Side-Chain Substitutions in a Minibinder Against an Odorant Receptor

The target was an odorant receptor from the leaf beetle subfamily Galerucinae, and the sequence used may represent only one domain. Its site was a mostly helical surface, largely hydrophobic, with a more polar region near the amino terminus. The binder was a 64-residue protein that lay against this surface with two helices.

Target sequence: MMETLEHLVLRFEHVGDTFVEAFSESNKTIRRQKFFNAVRYHQAVIGMGTLLNECFSPCMMVHISLTGPFLGVCGYTFLTRIPLDSSALLVGWIVSTYIVCLGGQRLMEASMSVGTIMERINWYDVETNLQKDLILVMSRSRKPMYLRAGPFGPITYATIVMILKTSYSYVTLLKQTM

Starting binder sequence: SEFKKKAIKLLEISVEDIDEQIEYVKKKNKNTSDEDEKEFYSLLISGLEEMKSFKKQMRDFLKQ

All structures and binding outcomes here were computed by a prediction model, not measured. Each variant was made from the best design so far, called the baseline, and compared with it.

1. Binding was evaluated for L to G at position 44, G to K at 47 and L to M at 48, which together were predicted to hurt binding severely. The variant could not be placed reliably on the target. In the baseline, these second-helix leucines both lay against target C55 and F56, and L44 also reached target L51 and L52. Removing a side chain at 44 while adding a long, charged one at 47 may have disrupted this packing. The starting design remained the baseline.

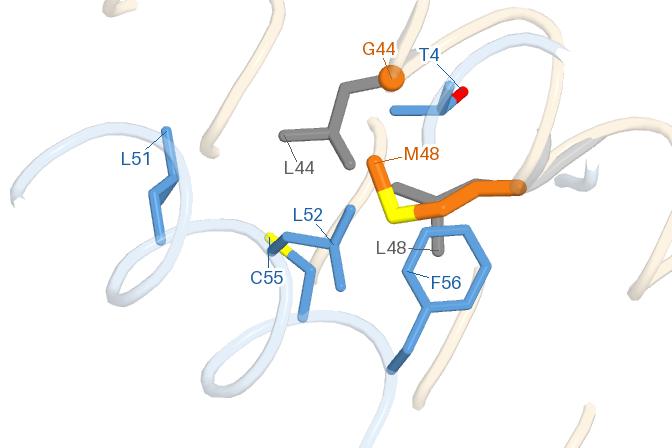
L44G and L48M, laid onto the earlier design's pose, beside target L51, L52, C55 and F56, with old side chains gray, new ones orange and target residues blue. Here and below, any dashes link polar atoms that lie close in one sampled model; the text follows the consensus of the predictions, so the two can differ.

2. According to the prediction, I to L at position 18 and Q to K at 21 made the binder better at holding the target. On the first helix, L18 kept the contact with target C59. K21 still touched target C55 and added a hydrogen bond to the backbone of E54, and binder A7 came against target L66. Lysine's longer reach may have helped, although neither substitution was tested alone. This variant became the baseline.

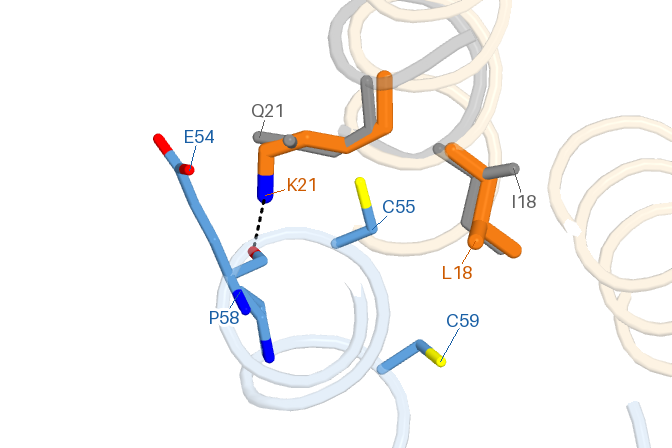
Q21K and I18L with target E54, C55, P58 and C59.

3. Modelling K to L at position 28 and L to M at 48 suggested essentially unchanged binding. L28 rested on target L51 as the lysine had, and binder M48 kept target C55 and F56. Each new side chain apparently offered an equivalent nonpolar surface. The baseline was retained.

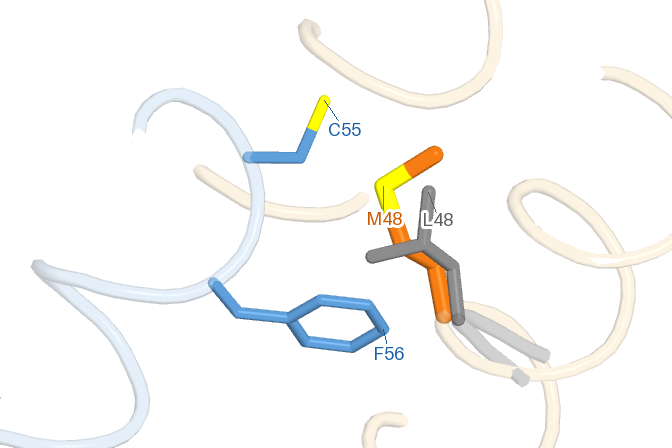
L48M with target C55 and F56.

4. With K to H at position 21 and L to K at 43, the predicted hold on the target was about the same. H21 reproduced lysine's hydrogen bond to the target E54 backbone. K43 lost its packing against target T4 but kept H7 and a hydrogen bond to T4 made through the binder's backbone, which needs no particular side chain. Neither substitution was kept.

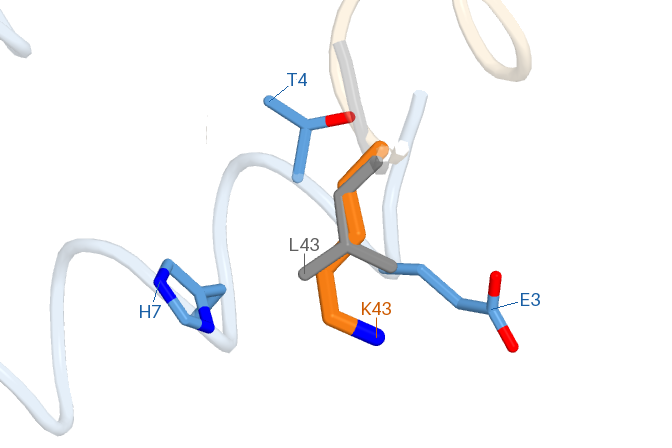
L43K with target E3, T4 and H7.

5. A variant with L to E at position 11, D to F at 36 and L to N at 43 was predicted to bind less well. E11 put a charge against hydrophobic target L66. F36 gained contact with target Y41 and M48 but gave up the salt bridge to R11, while N43 no longer packed against target T4 or H7. Binder K55 also lost its bond to the target C59 backbone. Any of these could have contributed, and the baseline stood.

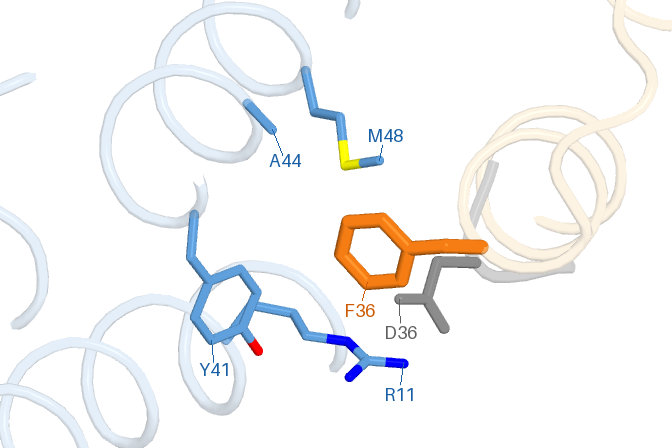
D36F with target R11, Y41, A44 and M48.

6. According to the prediction, M to L at position 51, F to Q at 54 and K to H at 55 made the binder far better at holding the target. Binder L51 added target F56 to its contacts with C59 and M60. Q54 left target H63, stayed against W93 and formed a hydrogen bond to S96. H55 gave up lysine's bond to the target C59 backbone but kept the one to H63, and its ring packed against C59, H63 and W93. On the first helix, L10 and L11 gained target V62 and W93, respectively. The three side chains probably fitted this partly polar patch better as a group, and all entered the baseline.

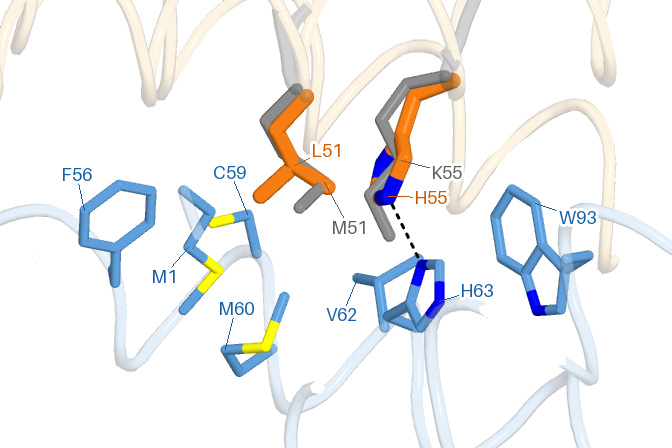
M51L and K55H with target F56, C59, M60, H63 and W93.

7. Modelling F to K at position 3, L to Q at 43 and L to M at 51 suggested little change in binding. K3 abandoned the phenylalanine's contacts with target L66, P69 and F70, and Q43 kept T4 but lost H7. Binder M51 traded target C59 for M1 and H63. Gains may have offset losses, or the contacts at position 3 may have mattered little. The baseline was unchanged.

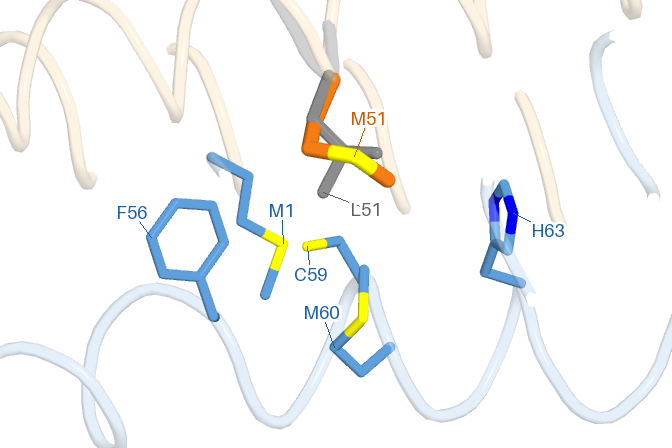
L51M with target M1, F56, C59, M60 and H63.

8. With L to I at position 43 and L to M at 48, the modelled hold neither tightened nor loosened. I43 preserved the contacts with target T4 and H7, and binder M48 those with target C55 and F56. Only binder F40's contact with target T4 disappeared. These conservative exchanges were not carried forward.

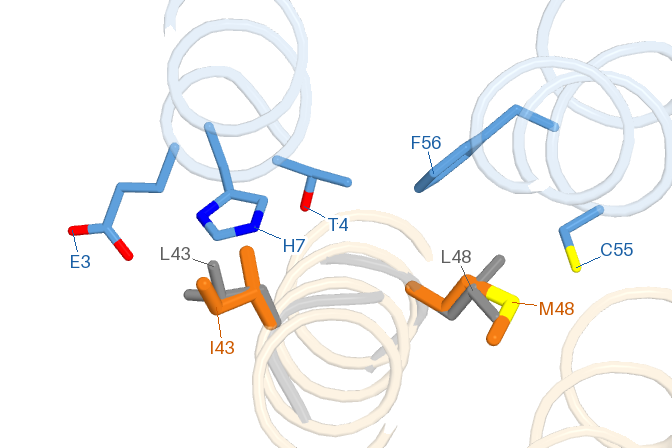
L43I and L48M with target T4, H7, C55 and F56.

9. Binding was evaluated for F to L at position 3, L to G at 44, G to E at 47 and L to Q at 51, which were predicted to hurt binding. E47 made new hydrogen bonds to target M1, E3 and T4, but placed its negative charge near that of E3. G44 lost nearly all of leucine's packing, L3 retained only target P69, and Q51 lost target C59. The salt bridge from binder E39 to target R11 also broke. The new bonds apparently could not repay these costs, and the baseline stood.

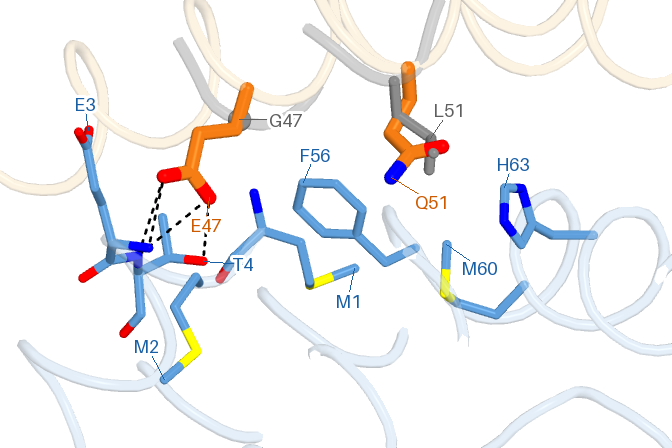
G47E and L51Q with target M1, E3, T4, F56 and M60.

10. According to the prediction, L to Y at position 10, D to E at 17, Y to E at 41 and L to F at 44 made the binder worse at holding the target. Y10 kept target V62, and F44 added target L52 to leucine's partners. However, E17 and E41 only grazed target P58 and L51, respectively, and binder K21 lost its bond to target E54. Those losses, or crowding by the larger rings, may explain the result. The variant was set aside.

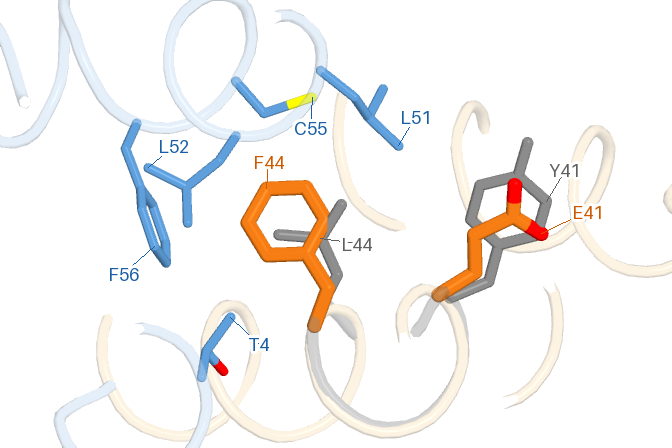
L44F and Y41E with target T4, L51, L52, C55 and F56.

11. Modelling L to F at position 11, D to Q at 36, L to A at 44 and Q to R at 54 suggested poorer binding. F11 added target V62 and F70, but binder L10 lost V62. Q36 could not form the salt bridge to target R11, A44 was too short to keep leucine's packing, and R54 lost the bond to target S96. Binder H55 also stopped packing against target H63. With the losses so widely spread, no single cause could be assigned. The baseline was retained.

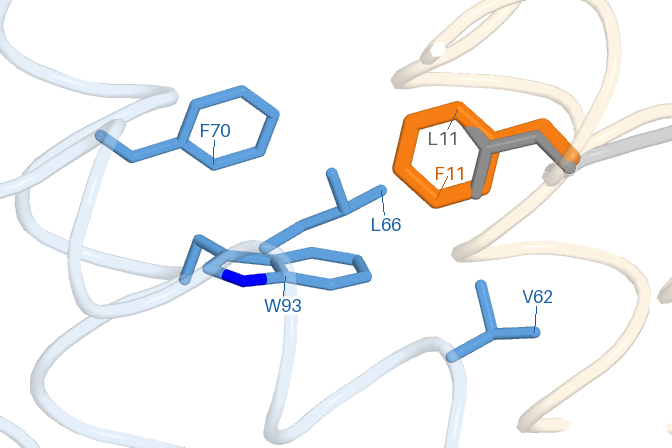
L11F with target V62, L66, F70 and W93.

12. With D to H at position 17 and K to E at 26, the predicted hold was essentially unchanged. H17 kept target P58 and added both packing against C59 and a hydrogen bond to the C55 backbone. Meanwhile, binder K21 lost its bond to target E54 and binder L51 lost target C59, so the changes may have cancelled. Position 26 had no lasting target contact in either form. Neither substitution was kept.

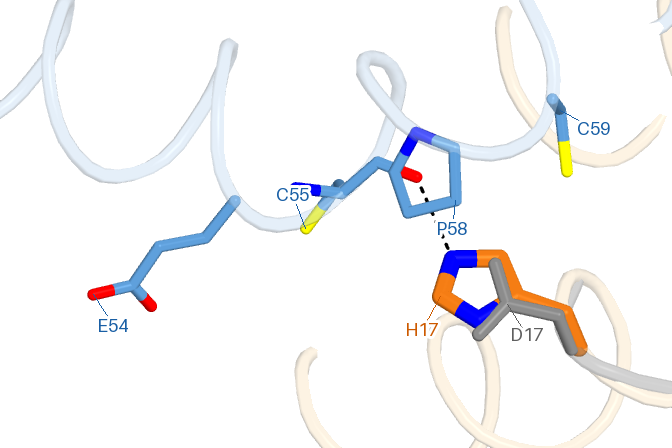
D17H with target E54, C55, P58 and C59.

13. A variant with F to Y at position 3, D to A at 17, K to L at 21 and E to Y at 50 was predicted to bind less well. Y3 left target L66, P69 and F70 for Y170, and A17 no longer reached target P58. L21 and Y50 lost the hydrogen bonds to the backbone of target E54 and M1, respectively. These combined losses probably outweighed the one new contact, and the baseline stood.

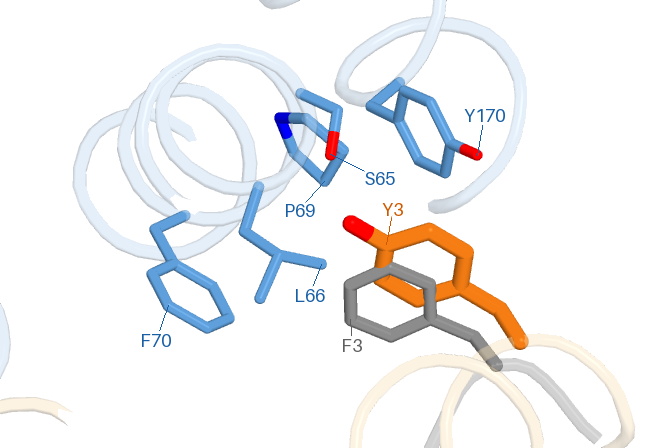
F3Y with target L66, P69, F70 and Y170.

14. According to the prediction, K to E at position 21, D to S at 36, L to H at 44 and E to K at 50 made the binder worse at holding the target. E21 lost the bond to target E54, and S36 replaced the salt bridge to target R11 with hydrogen bonds. K50 exchanged its bond to target M1 for a salt bridge to E3. H44 kept leucine's partners and added target L52, though a bulky polar ring may have suited them poorly. The variant was set aside.

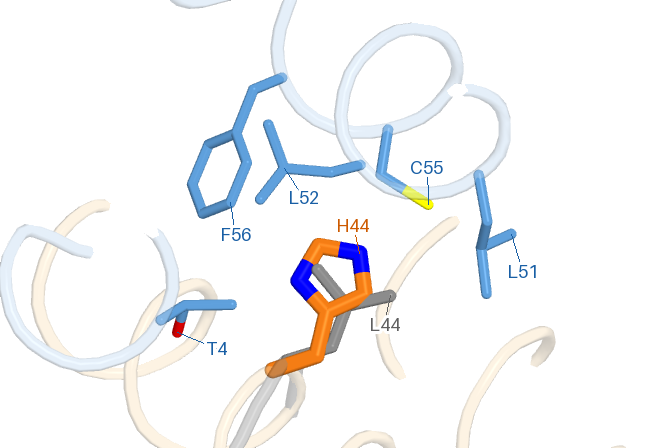
L44H with target T4, L51, L52, C55 and F56.

15. Modelling F to M at position 3, F to R at 40, L to Q at 43 and L to K at 48 suggested far poorer binding, and no dependable complex emerged. In the baseline, F40 lay against target T4, M48 and L52, and binder L48 against target C55 and F56. Since variant 7 had tolerated Q43 and the loss of F3, the two positive charges introduced at these largely nonpolar contacts were the likelier cause. The baseline was retained.

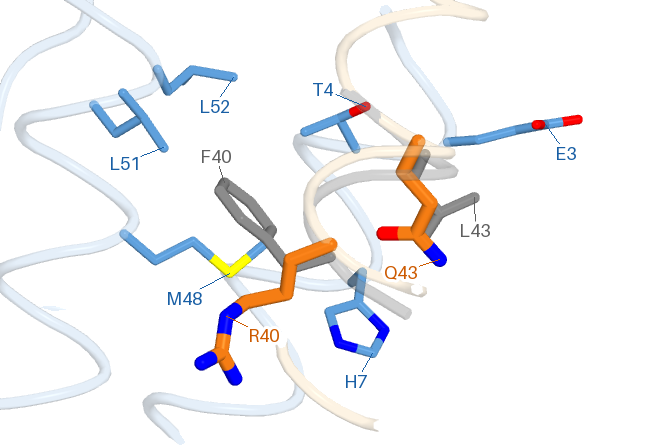
F40R and L43Q with target T4, H7, M48, L51 and L52.

16. With E to M at position 2, I to M at 13, D to H at 17 and L to M at 48, the predicted hold tightened. H17 again bonded to the target C55 backbone and packed against P58 and C59, with the same neighboring losses as in variant 12. Binder M48 kept target C55 and F56, while positions 2 and 13 made no lasting target contact. Both H17 and M48 had appeared in neutral variants, so the contacts did not explain the gain. All four substitutions entered the baseline.

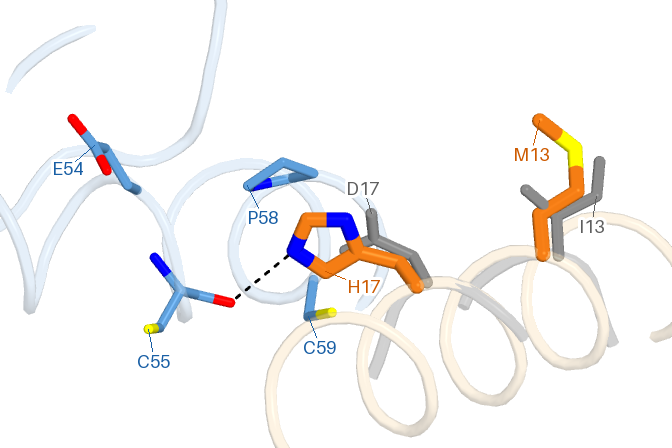
D17H and I13M with target E54, C55, P58 and C59.

17. Binding was evaluated for D to Q at position 36 and Q to A at 54, which were predicted neither to help nor to hurt. Q36 replaced the salt bridge to target R11 with a hydrogen bond. A54 lost the bond to target S96 and only brushed W93, while binder F40 gained target H7. Neither that salt bridge nor the S96 bond therefore appeared essential. The baseline was unchanged.

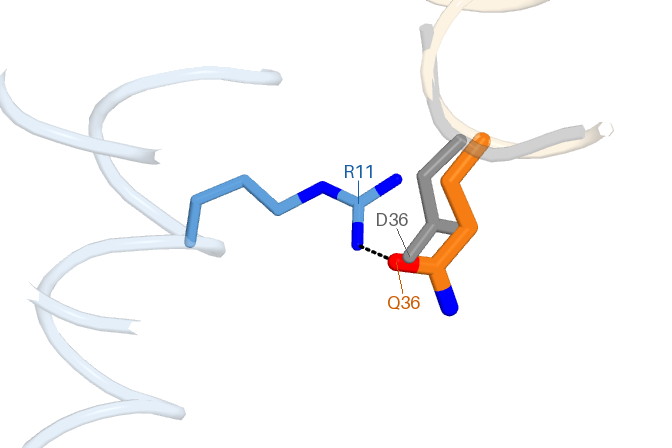
D36Q with target R11.

18. According to the prediction, D to E at position 36 and L to N at 44 left the binder no better or worse at holding the target. E36 preserved the salt bridge to target R11, and binder F40 again gained target H7. N44 made only glancing contact with target T4, L51, L52, C55 and F56. Full leucine packing was apparently dispensable in this setting, so the earlier declines could not simply be blamed on its loss. The baseline was retained.

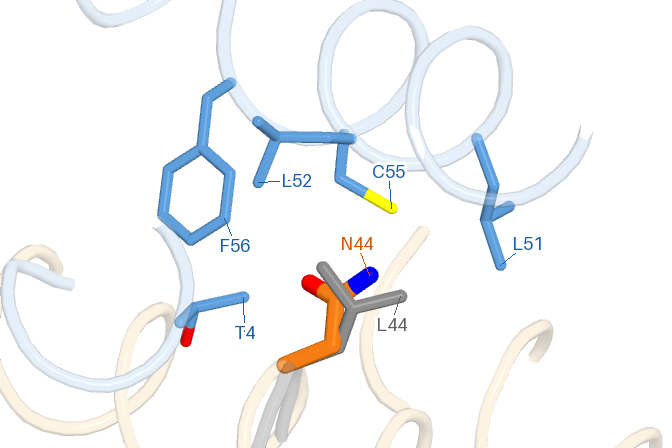
L44N with target T4, L51, L52, C55 and F56.

The best design overall was variant 16, which combined its own substitutions with those of variants 2 and 6. It was predicted to bind far better than the starting design, and its interface was modelled with confidence.

Final binder sequence: SMFKKKAIKLLEMSVEHLDEKIEYVKKKNKNTSDEDEKEFYSLLISGMEELKSQHKQMRDFLKQ

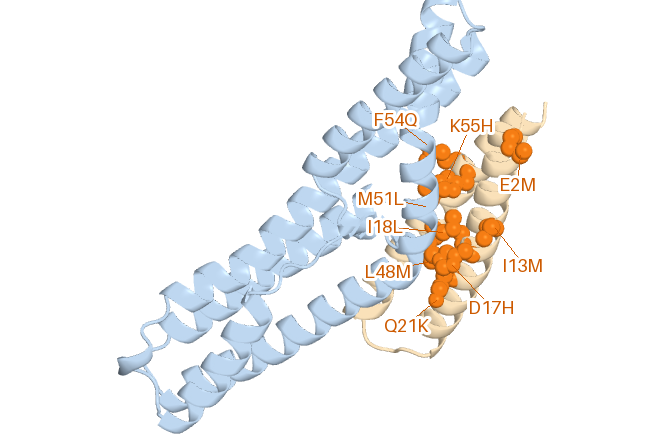
The final complex, with the target pale blue, the binder pale orange and the side chains that differ from the start as orange spheres.

Against this target, the predictions favored nonpolar packing supported by a few polar contacts. On the second helix, that meant F40 against target T4 and M48, and leucine or methionine at 48 and 51 against target F56 and its neighbors. Leucine was the safest choice at 44, although asparagine was tolerated. H55 beside target C59, H63 and W93 belonged, with binder L51 and Q54, to the largest predicted gain. On the first helix, the favored design had leucines at 10, 11 and 18 against target V62, L66 and C59, with histidine at 17 and lysine at 21 near target C55. Toward the target's amino terminus, D36 and E39 paired with target R11, though position 36 also accepted glutamate or glutamine and position 43 took varied side chains.

The predictions disfavored variants with positive charges at binder positions 40 and 48, a charged residue in place of G47, glutamate at 11, or glycine, alanine or a ring at 44. Each of these was tested only alongside other substitutions, so they are cautions rather than established rules.